Biochemist: The target is a DUF3189 family protein from Alkaliphilus.

Target sequence: MKYIYVFKKNDYAALLAAYIHLKMDYKHIKTKAIEPMKLFFMGIDHKLNEVYIIKSSCKIKILINILNGLATIFNHSIIIINLSKYDSFFYRINKKELNRSINKRMLEWRL

Starting minibinder sequence: MKKTLKEFVEEEEKENGELINLAFKVISELLSKNGGKQEFSREEREKFAKKVSKDESQYKKLLKIVDKIYDDYKKAVKEEEN

A model of the two together, with the target as the first chain:
Amino acid sequence: MKYIYVFKKNDYAALLAAYIHLKMDYKHIKTKAIEPMKLFFMGIDHKLNEVYIIKSSCKIKILINILNGLATIFNHSIIIINLSKYDSFFYRINKKELNRSINKRMLEWRL
Amino acid sequence: MKKTLKEFVEEEEKENGELINLAFKVISELLSKNGGKQEFSREEREKFAKKVSKDESQYKKLLKIVDKIYDDYKKAVKEEEN
């Protein structure tokens, strides 16, 4: 299974989601600008799923359609996690609530 | 057989990821050249895919991916305009 976290503005939220998924230490995430329209392999989780992030330069709905089309060509099972909720000003300045929201979503999603 | 199954699978997935990222680069550069318009010729797609490819095998694989992304991008942009 391949998990692909898609986002547009909140690079920190994307890194945080991937780190939580991979059970990596996210206490000291240092955000560098992420190159848009490039799949970044983040690692393999304990169930042997691959984890990727991709920053969209277009509307996220367009990127999701493209990623689903590619999954069909490669015969891959993918799960796309849309992080655009975290592009809001609230989540960009309130990292405590961002961390809480992402952790909650990750727990619910794994169920 | 000289490689483990895990090593063989990891190498194949790395190549696929590189092909996808090359295809995104080709599409992005063509869109930039055309002022953001989603219409560029098959000849332009072929020329750029060949330019960035290491060999004929990679070119053929890359072009299929470029064409798929182009078609999906064009359809999705048109739907957003309606």
């Amino acid at each position: 299974m391949k998990y692909i976290y898609v986002f547009k503005k909140n690079d920190y939220a994307a890194l945080l989601a991937a780190y939580i998924h991979l059970k990596m230490d996210y206490k000291h995430i240092k955000t560098k600008a992420i190159e848009p329209m490039k799949l970044f392999f983040m690692g393999i989780d304990h169930k042997l799923n691959e984890v990727y992030i991709i920053k969209s330069s277009c509307k996220i709905k367009i990127l999701i359609n493209i990623l689903n089309g590619l999954a069909t060509i490669f015969n891959h099972s993918i799960i796309i996690i849309n992080l655009s909720k975290y592009d809001s000003f609230f989540y960009r300045i309130n990292k405590k609530e961002l961390n809480r929201s992402i952790n909650k979503r990750m727990l619910e999603w794994r169920l | 057989m000289k490689k483990t199954l895990k090593e063989f699978v990891e190498e194949e997935e790395k190549e696929n990821g590189e092909l996808i990222n090359l295809a995104f680069k080709v599409i992005s550069e063509l869109l930039s050249k055309n002022g953001g318009k989603q219409e560029f010729s098959r000849e332009e797609r072929e020329k750029f895919a060949k330019k960035v490819s290491k060999d004929e095998s990679q070119y053929k694989k890359l072009l299929k991916i470029v064409d798929k992304i182009y078609d999906d991008y064009k359809k999705a942009v048109k739907e957003e305009e309606n």

Structural biologist: Every structure and binding outcome here is a prediction from a modelled interface, not a measurement.

Biochemist: With the starting binder as the reference, does the mutant carrying Glu13Leu, Ile20Leu and Ile65Asn show enhanced affinity?

Structural biologist: No, predicted affinity is greatly diminished. In the reference, Glu13 on binder helix 1 forms a salt bridge with target Lys2, though it also lies near the like-charged Glu50. Binder Ile20 and Ile65, on helices 1 and 3, both rest against target Phe74. The mutant has no reliable pose, and no single change can be blamed.

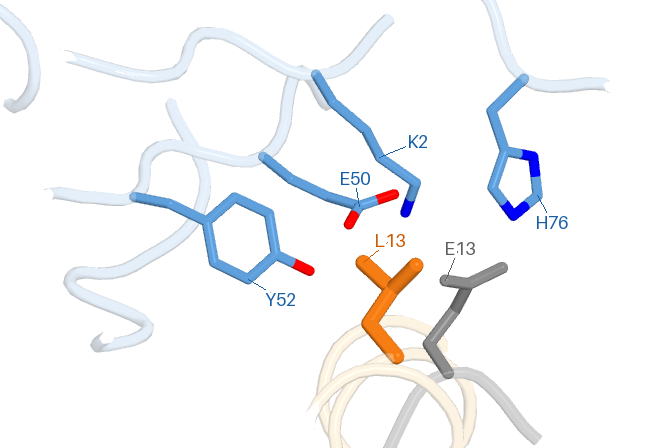
Glu13Leu, with the old side chain gray, the new one orange, and target Lys2, Glu50, Tyr52 and His76 blue. These views use one predicted model apiece and draw its polar contacts as dashes; the text goes by what most predictions agree on, which may be fewer bonds.

Biochemist: Does Asn21Gln strengthen or weaken the complex?

Structural biologist: It weakens the modelled complex sharply. Asn21, on binder helix 1, lies against target Lys38 and Leu39 and hydrogen-bonds to the Leu39 backbone. Glutamine keeps that bond but loses Lys38, and the binder's salt bridge to target Lys2 disappears. Binder Phe24 gains contacts, so the extra methylene may shift how the whole helix sits.

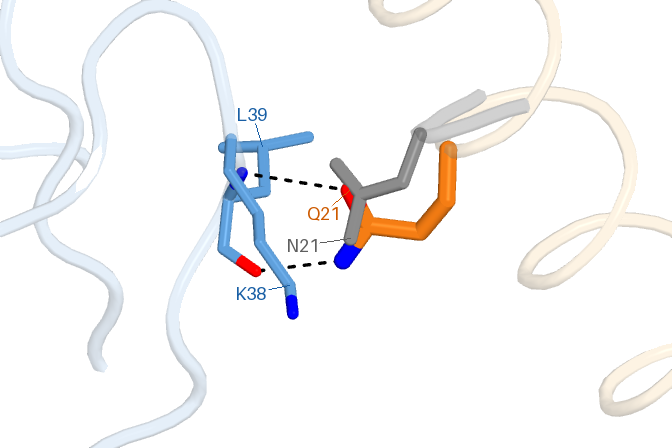
Asn21Gln beside target Lys38 and Leu39.

Biochemist: How do you rate Glu13Leu, Ile20Lys and Phe24Tyr together: helpful, harmful or neutral?

Structural biologist: Very harmful to predicted binding. In the reference, binder Ile20 touches target Leu39 and Phe74, while Phe24, a turn along helix 1, meets target Met37, Ile54 and Ile66. A charge and a hydroxyl may suit these greasy surfaces poorly, but the mutant cannot be placed with confidence.

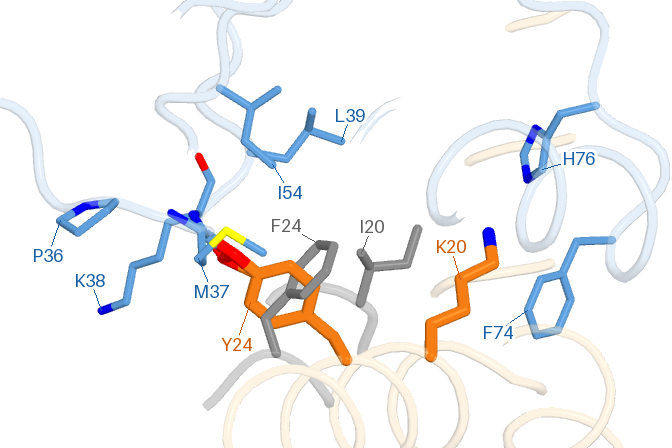
Phe24Tyr and Ile20Lys near target Met37, Leu39, Ile54 and Phe74.

Biochemist: Does binding survive Glu13Ala, Ile20Arg and Asn21Leu intact?

Structural biologist: No, it is predicted to weaken severely, and no convincing pose emerges. The changes remove the side chains that bond to target Lys2 and the Leu39 backbone, and put a charge where isoleucine meets target Phe74. Any of these could contribute.

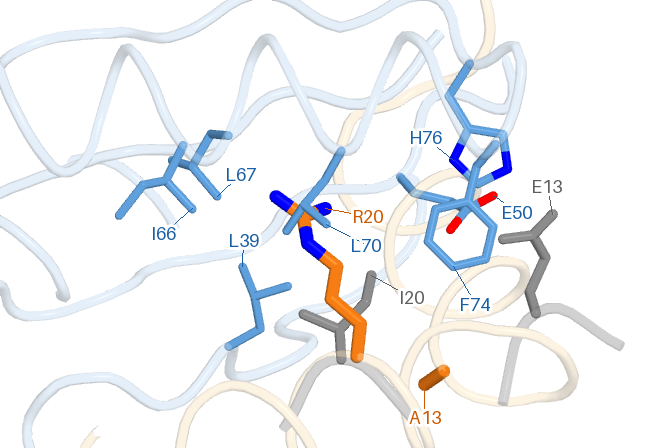
Glu13Ala and Ile20Arg laid onto the reference pose, near target Leu39, Glu50, Leu70 and Phe74.

Biochemist: Does Asn21Leu alone enhance affinity over the reference?

Structural biologist: No, computed affinity falls steeply, leaving no dependable pose. Leucine is close to asparagine in size, but its side chain cannot hydrogen-bond to the backbone of target Leu39. That suggests this target loop needs a polar partner as well as a good fit.

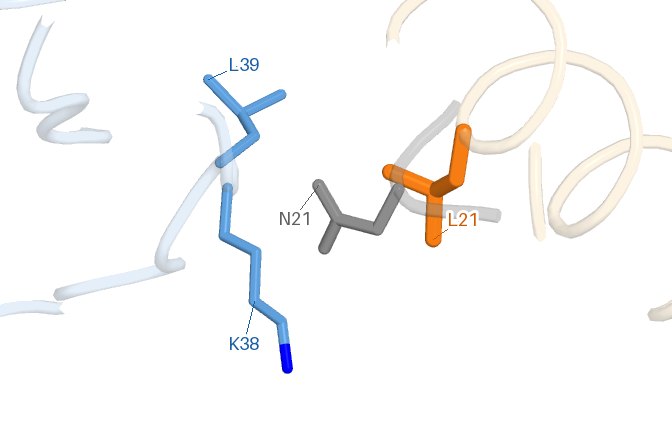
Asn21Leu beside target Lys38 and Leu39.

Biochemist: Do Asn21Ile, Lys68Ile and Tyr73Val strengthen or weaken the complex?

Structural biologist: They weaken it greatly in the prediction. On the reference's helix 3, Lys68 lies against target Gly69 and Ile73, and Tyr73 covers target Ile62 and Ile66. Shorter, branched replacements may not reach as well, but the binder's Asn21 amide is also gone, and the new pose is too uncertain to interpret.

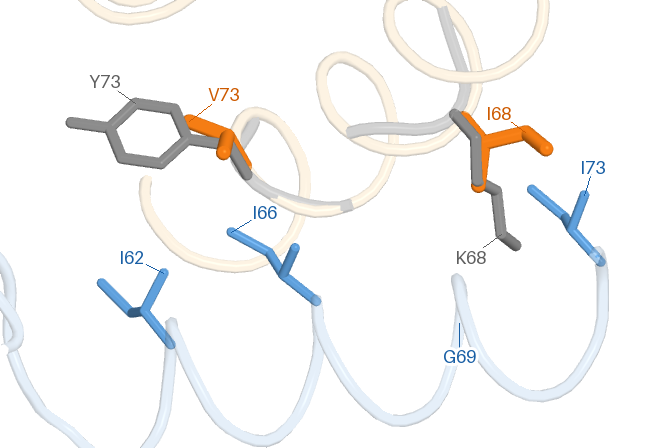
Tyr73Val and Lys68Ile laid onto the reference pose, with target Ile62, Ile66, Gly69 and Ile73.

Biochemist: Does Ala76Gly help, hurt or make no difference?

Structural biologist: It helps predicted binding, and this mutant becomes the reference. Ala76, on binder helix 3, presses against target Ile62, whereas glycine only grazes target Ile62 and Asn65. Elsewhere, binder Phe24 gains contact with target Leu70. Removing the methyl may let the binder settle differently, though the local contacts alone don't explain the gain.

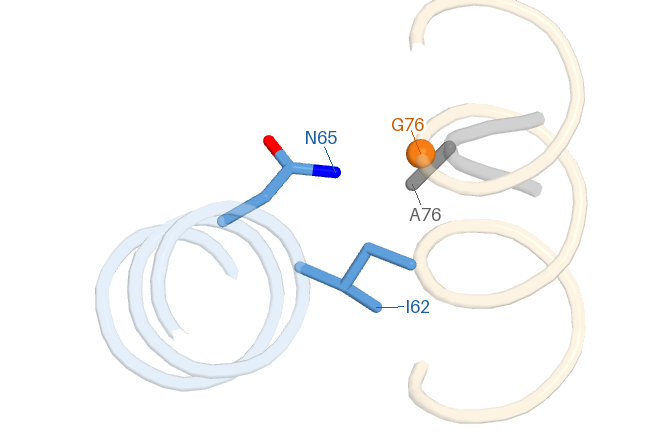
Ala76Gly beside target Ile62 and Asn65.

Biochemist: With Gly76 carried forward, does binding survive Asp72Val intact?

Structural biologist: No, it is expected to weaken greatly. Asp72, on binder helix 3, makes a backbone hydrogen bond to target Asn65 and leans on target Ile66. Valine branches close to the backbone and might disturb that approach, but there is no trustworthy pose to confirm it.

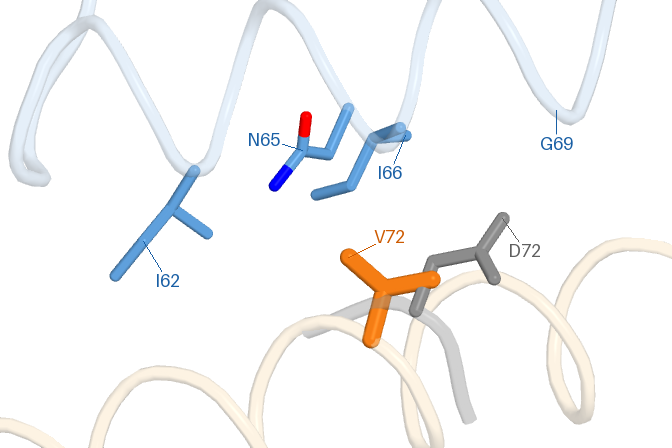
Asp72Val among target Ile62, Asn65, Ile66 and Gly69.

Biochemist: Does the mutant with Asn21Gln, Ile65Val and Ile69Leu show enhanced affinity?

Structural biologist: No, predicted affinity is much diminished, and its placement is uncertain. In the reference, binder Ile65 meets target Phe74, and Ile69, also on helix 3, meets target Ile66 and Leu70. Both replacements stay hydrophobic but alter shape. Asn21Gln is damaging by itself in the starting binder, so it may account for much of the loss.

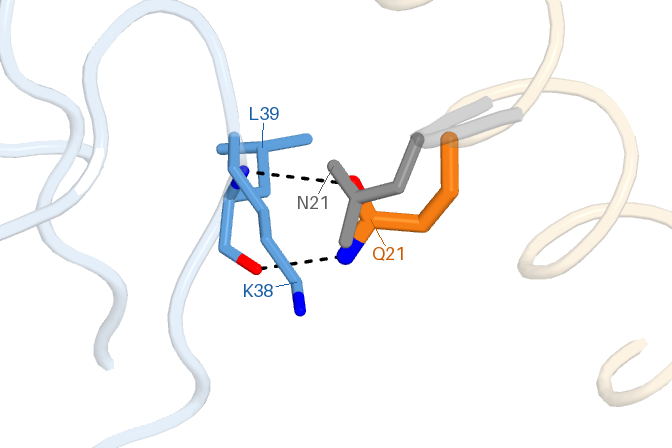
Asn21Gln with target Lys38 and Leu39.

Biochemist: Is the complex stronger or weaker with Glu10Ile, Ile65Val and Ile69Arg?

Structural biologist: Far weaker, as modelled, with no settled pose. Glu10, on binder helix 1, only brushes target Phe41 and Ile44, whereas the two binder isoleucines cover target Ile66, Leu70 and Phe74. Arginine's charge on that nonpolar surface is a plausible cause, though this mutant doesn't isolate it.

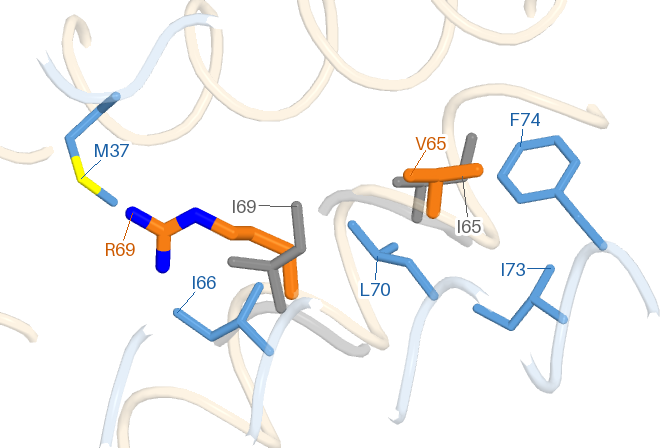
Ile69Arg and Ile65Val near target Met37, Ile66, Leu70, Ile73 and Phe74.

Biochemist: How does Asp72Ala rate: helpful, harmful or neutral?

Structural biologist: Strongly harmful in the prediction. Alanine touches target Asn65 and Ile66, but the backbone hydrogen bond is gone. Binder Asn21 also loses its packing against target Lys38 and Leu39, and binder Lys68 leaves target Gly69. Together with the valine result, this suggests aspartate helps set the position of the whole binder.

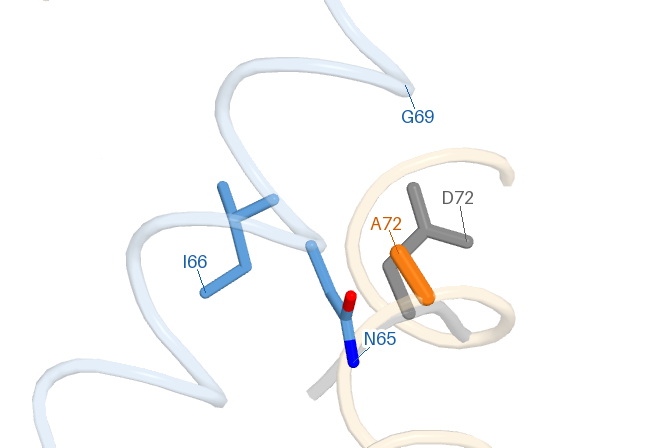
Asp72Ala beside target Asn65, Ile66 and Gly69.

Biochemist: Does binding come through Ile69Leu alone intact?

Structural biologist: No, predicted binding drops sharply. Leucine touches target Ile66 and Leu70 just as isoleucine does, and binder Ser28 even gains contact with target Met37. The contacts don't explain the loss, although the position of the side-chain branch may matter.

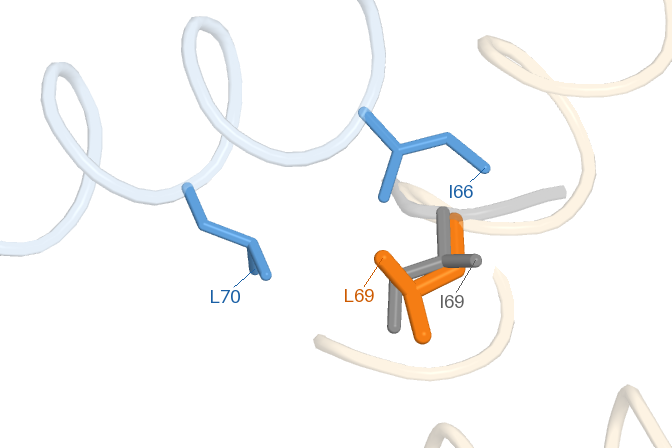
Ile69Leu against target Ile66 and Leu70.

Biochemist: Does Ile20Leu by itself enhance affinity?

Structural biologist: No, computed affinity is greatly diminished. In the current reference, binder Ile20 rests on target Phe74, and leucine reaches target Leu39 and Leu70 as well. Nothing in those contacts accounts for the result, which shows that touching more residues need not improve a design.

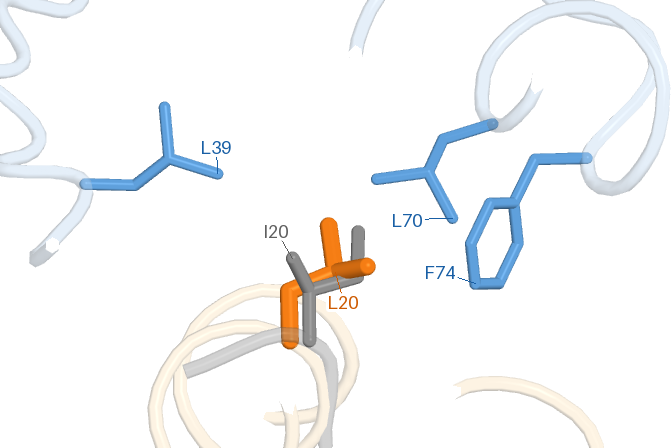
Ile20Leu among target Leu39, Leu70 and Phe74.

Biochemist: Does Asn21Ala strengthen or weaken the complex?

Structural biologist: It weakens the predicted complex severely, and no reliable pose remains. Alanine lacks the amide that bonds to the backbone of target Leu39. Since leucine and glutamine also fare badly, the site appears to need both asparagine's polarity and its length.

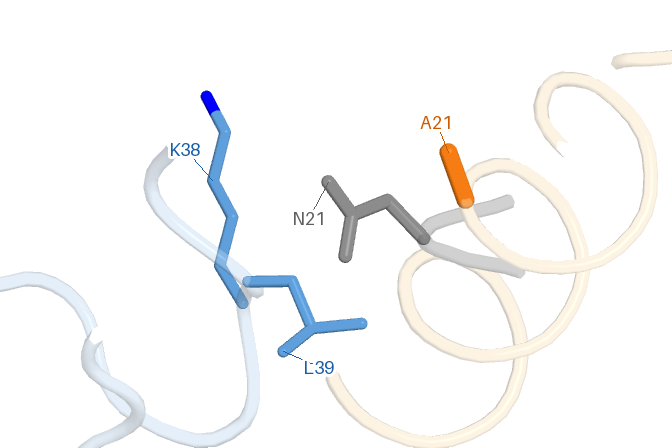
Asn21Ala beside target Lys38 and Leu39.

Biochemist: Do Phe24Leu, Ser28Arg and Leu31Ile together help, hurt or do neither?

Structural biologist: They help predicted binding, and all three helix 1 changes join Gly76 in the new reference. Binder Ser28 only skims target Met37, whereas arginine lies along target Glu35, Pro36 and Met37, forming a salt bridge with Glu35 and a hydrogen bond to the Pro36 backbone.

Binder Leu24 keeps target Met37 and adds Leu39, giving up phenylalanine's contacts with target Ile54, Leu63, Ile66 and Leu70. Binder Ile31 grazes target Ser57 and Cys58, where leucine has no lasting contact. Binder Glu13 loses both its salt bridge to target Lys2 and its closeness to Glu50. Arginine's match to the loop's acid and backbone is an appealing explanation, but the credit belongs to the set.

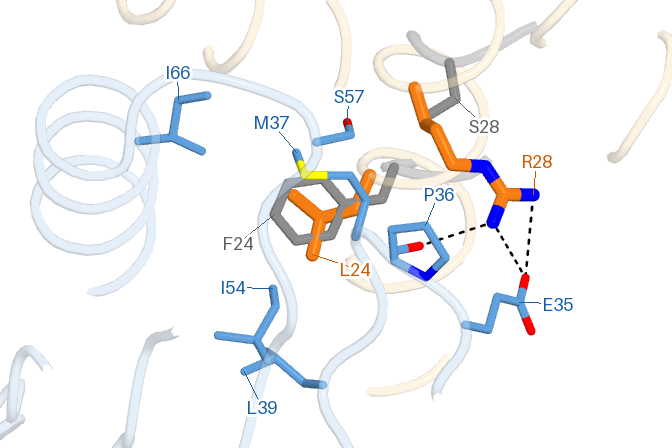
Phe24Leu and Ser28Arg near target Glu35, Pro36, Met37, Leu39 and Ile54.

Biochemist: On that reference, does binding survive Glu13Val, Asp72Ala and Glu80Phe intact?

Structural biologist: No, modelled binding weakens greatly, without a credible pose. Glu80, on binder helix 3, forms salt bridges with target Lys59 and Lys61, which phenylalanine cannot do. Binder Glu13 now only brushes target His76. Because Asp72Ala is harmful alone in the previous reference, the cost of losing those bridges is unclear.

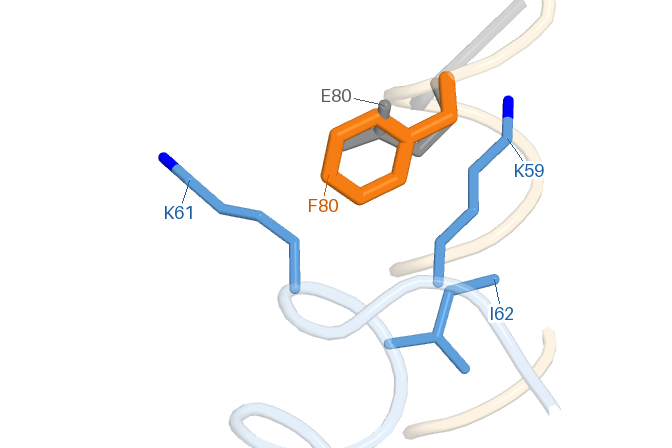
Glu80Phe beside target Lys59, Lys61 and Ile62.

Biochemist: Does the Ile31Phe mutant show enhanced affinity over the reference?

Structural biologist: No, expected affinity is much lower. Isoleucine lightly touches target Ser57 and Cys58, while phenylalanine finds no stable partner. Binder Leu24 also loses its packing against target Leu39, as does binder Arg28 against target Glu35. The larger ring may unsettle the neighbouring turns of the helix.

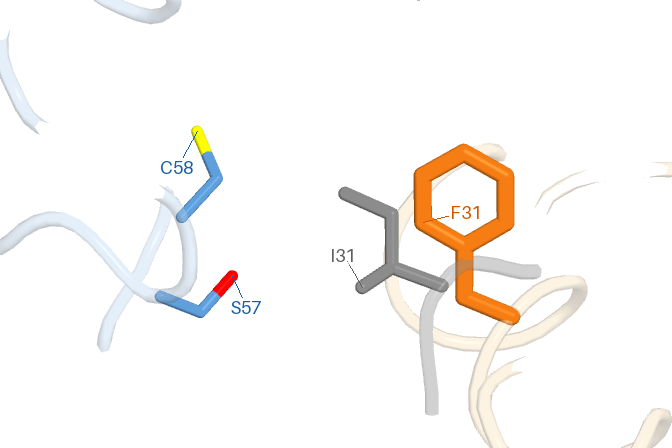
Ile31Phe near target Ser57 and Cys58.

Biochemist: Does Tyr73Arg strengthen or weaken the complex?

Structural biologist: It is predicted to weaken it greatly. Binder Tyr73 covers target Ile62 and Ile66, and a flexible, charged side chain is probably a poor substitute for a ring there. The mutant's pose is too uncertain to say more.

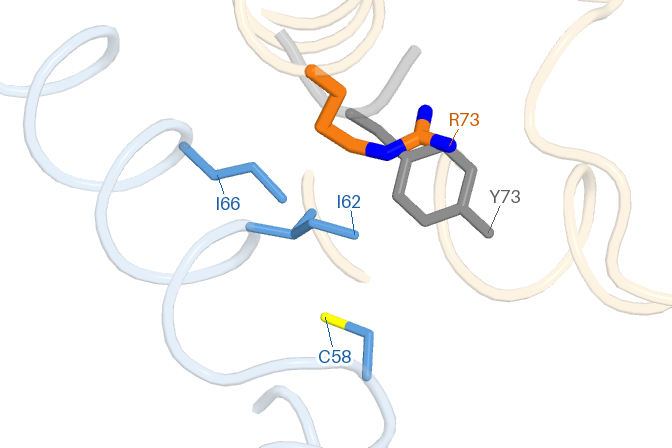
Tyr73Arg near target Cys58, Ile62 and Ile66.

Biochemist: Which design is best overall?

Structural biologist: The one carrying Phe24Leu, Ser28Arg, Leu31Ile and Ala76Gly. Its predicted binding is far better than the starting binder's, and its interface is modelled with confidence.

Its sequence is: MKKTLKEFVEEEEKENGELINLALKVIRELISKNGGKQEFSREEREKFAKKVSKDESQYKKLLKIVDKIYDDYKKGVKEEEN

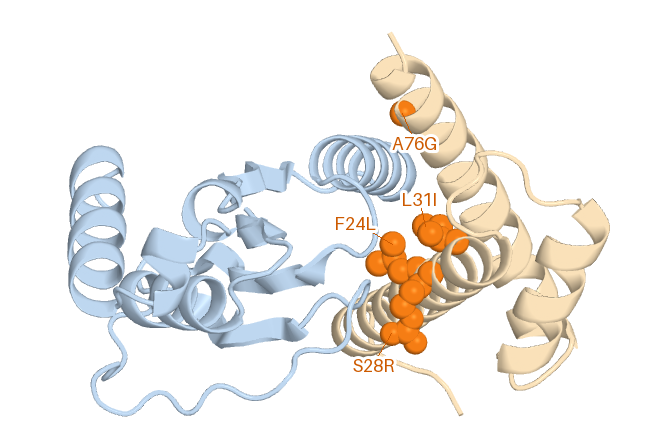
The whole final complex, with the target pale blue, the binder pale orange and the side chains that differ from the start as orange spheres.

Biochemist: What does this target want from a binder?

Structural biologist: The predictions favor nonpolar cover for the target helix running from Ile62 to Phe74. Binder Ile20 and Ile65 meet target Phe74, binder Ile69 meets target Ile66 and Leu70, and binder Tyr73 and Val77 meet target Ile62. Shape seems to matter, since even leucine is disfavored at binder positions 20 and 69.

Around that core, they favor well-placed polar residues. Single changes support binder Asn21 against the target's Leu39 backbone and binder Asp72 beside target Asn65. The best design also pairs binder Arg28 with target Glu35, and binder Glu80 with target Lys59 and Lys61, though neither is tested alone. Glycine is preferred to alanine at binder position 76, and Leu24, Arg28 and Ile31 are favored as a group.

The predictions argue against replacing binder Asn21 or Asp72, putting phenylalanine at position 31, or trading the ring at position 73 for arginine. Charges at binder positions 20 and 69 also look best avoided, although that evidence comes only from combined changes.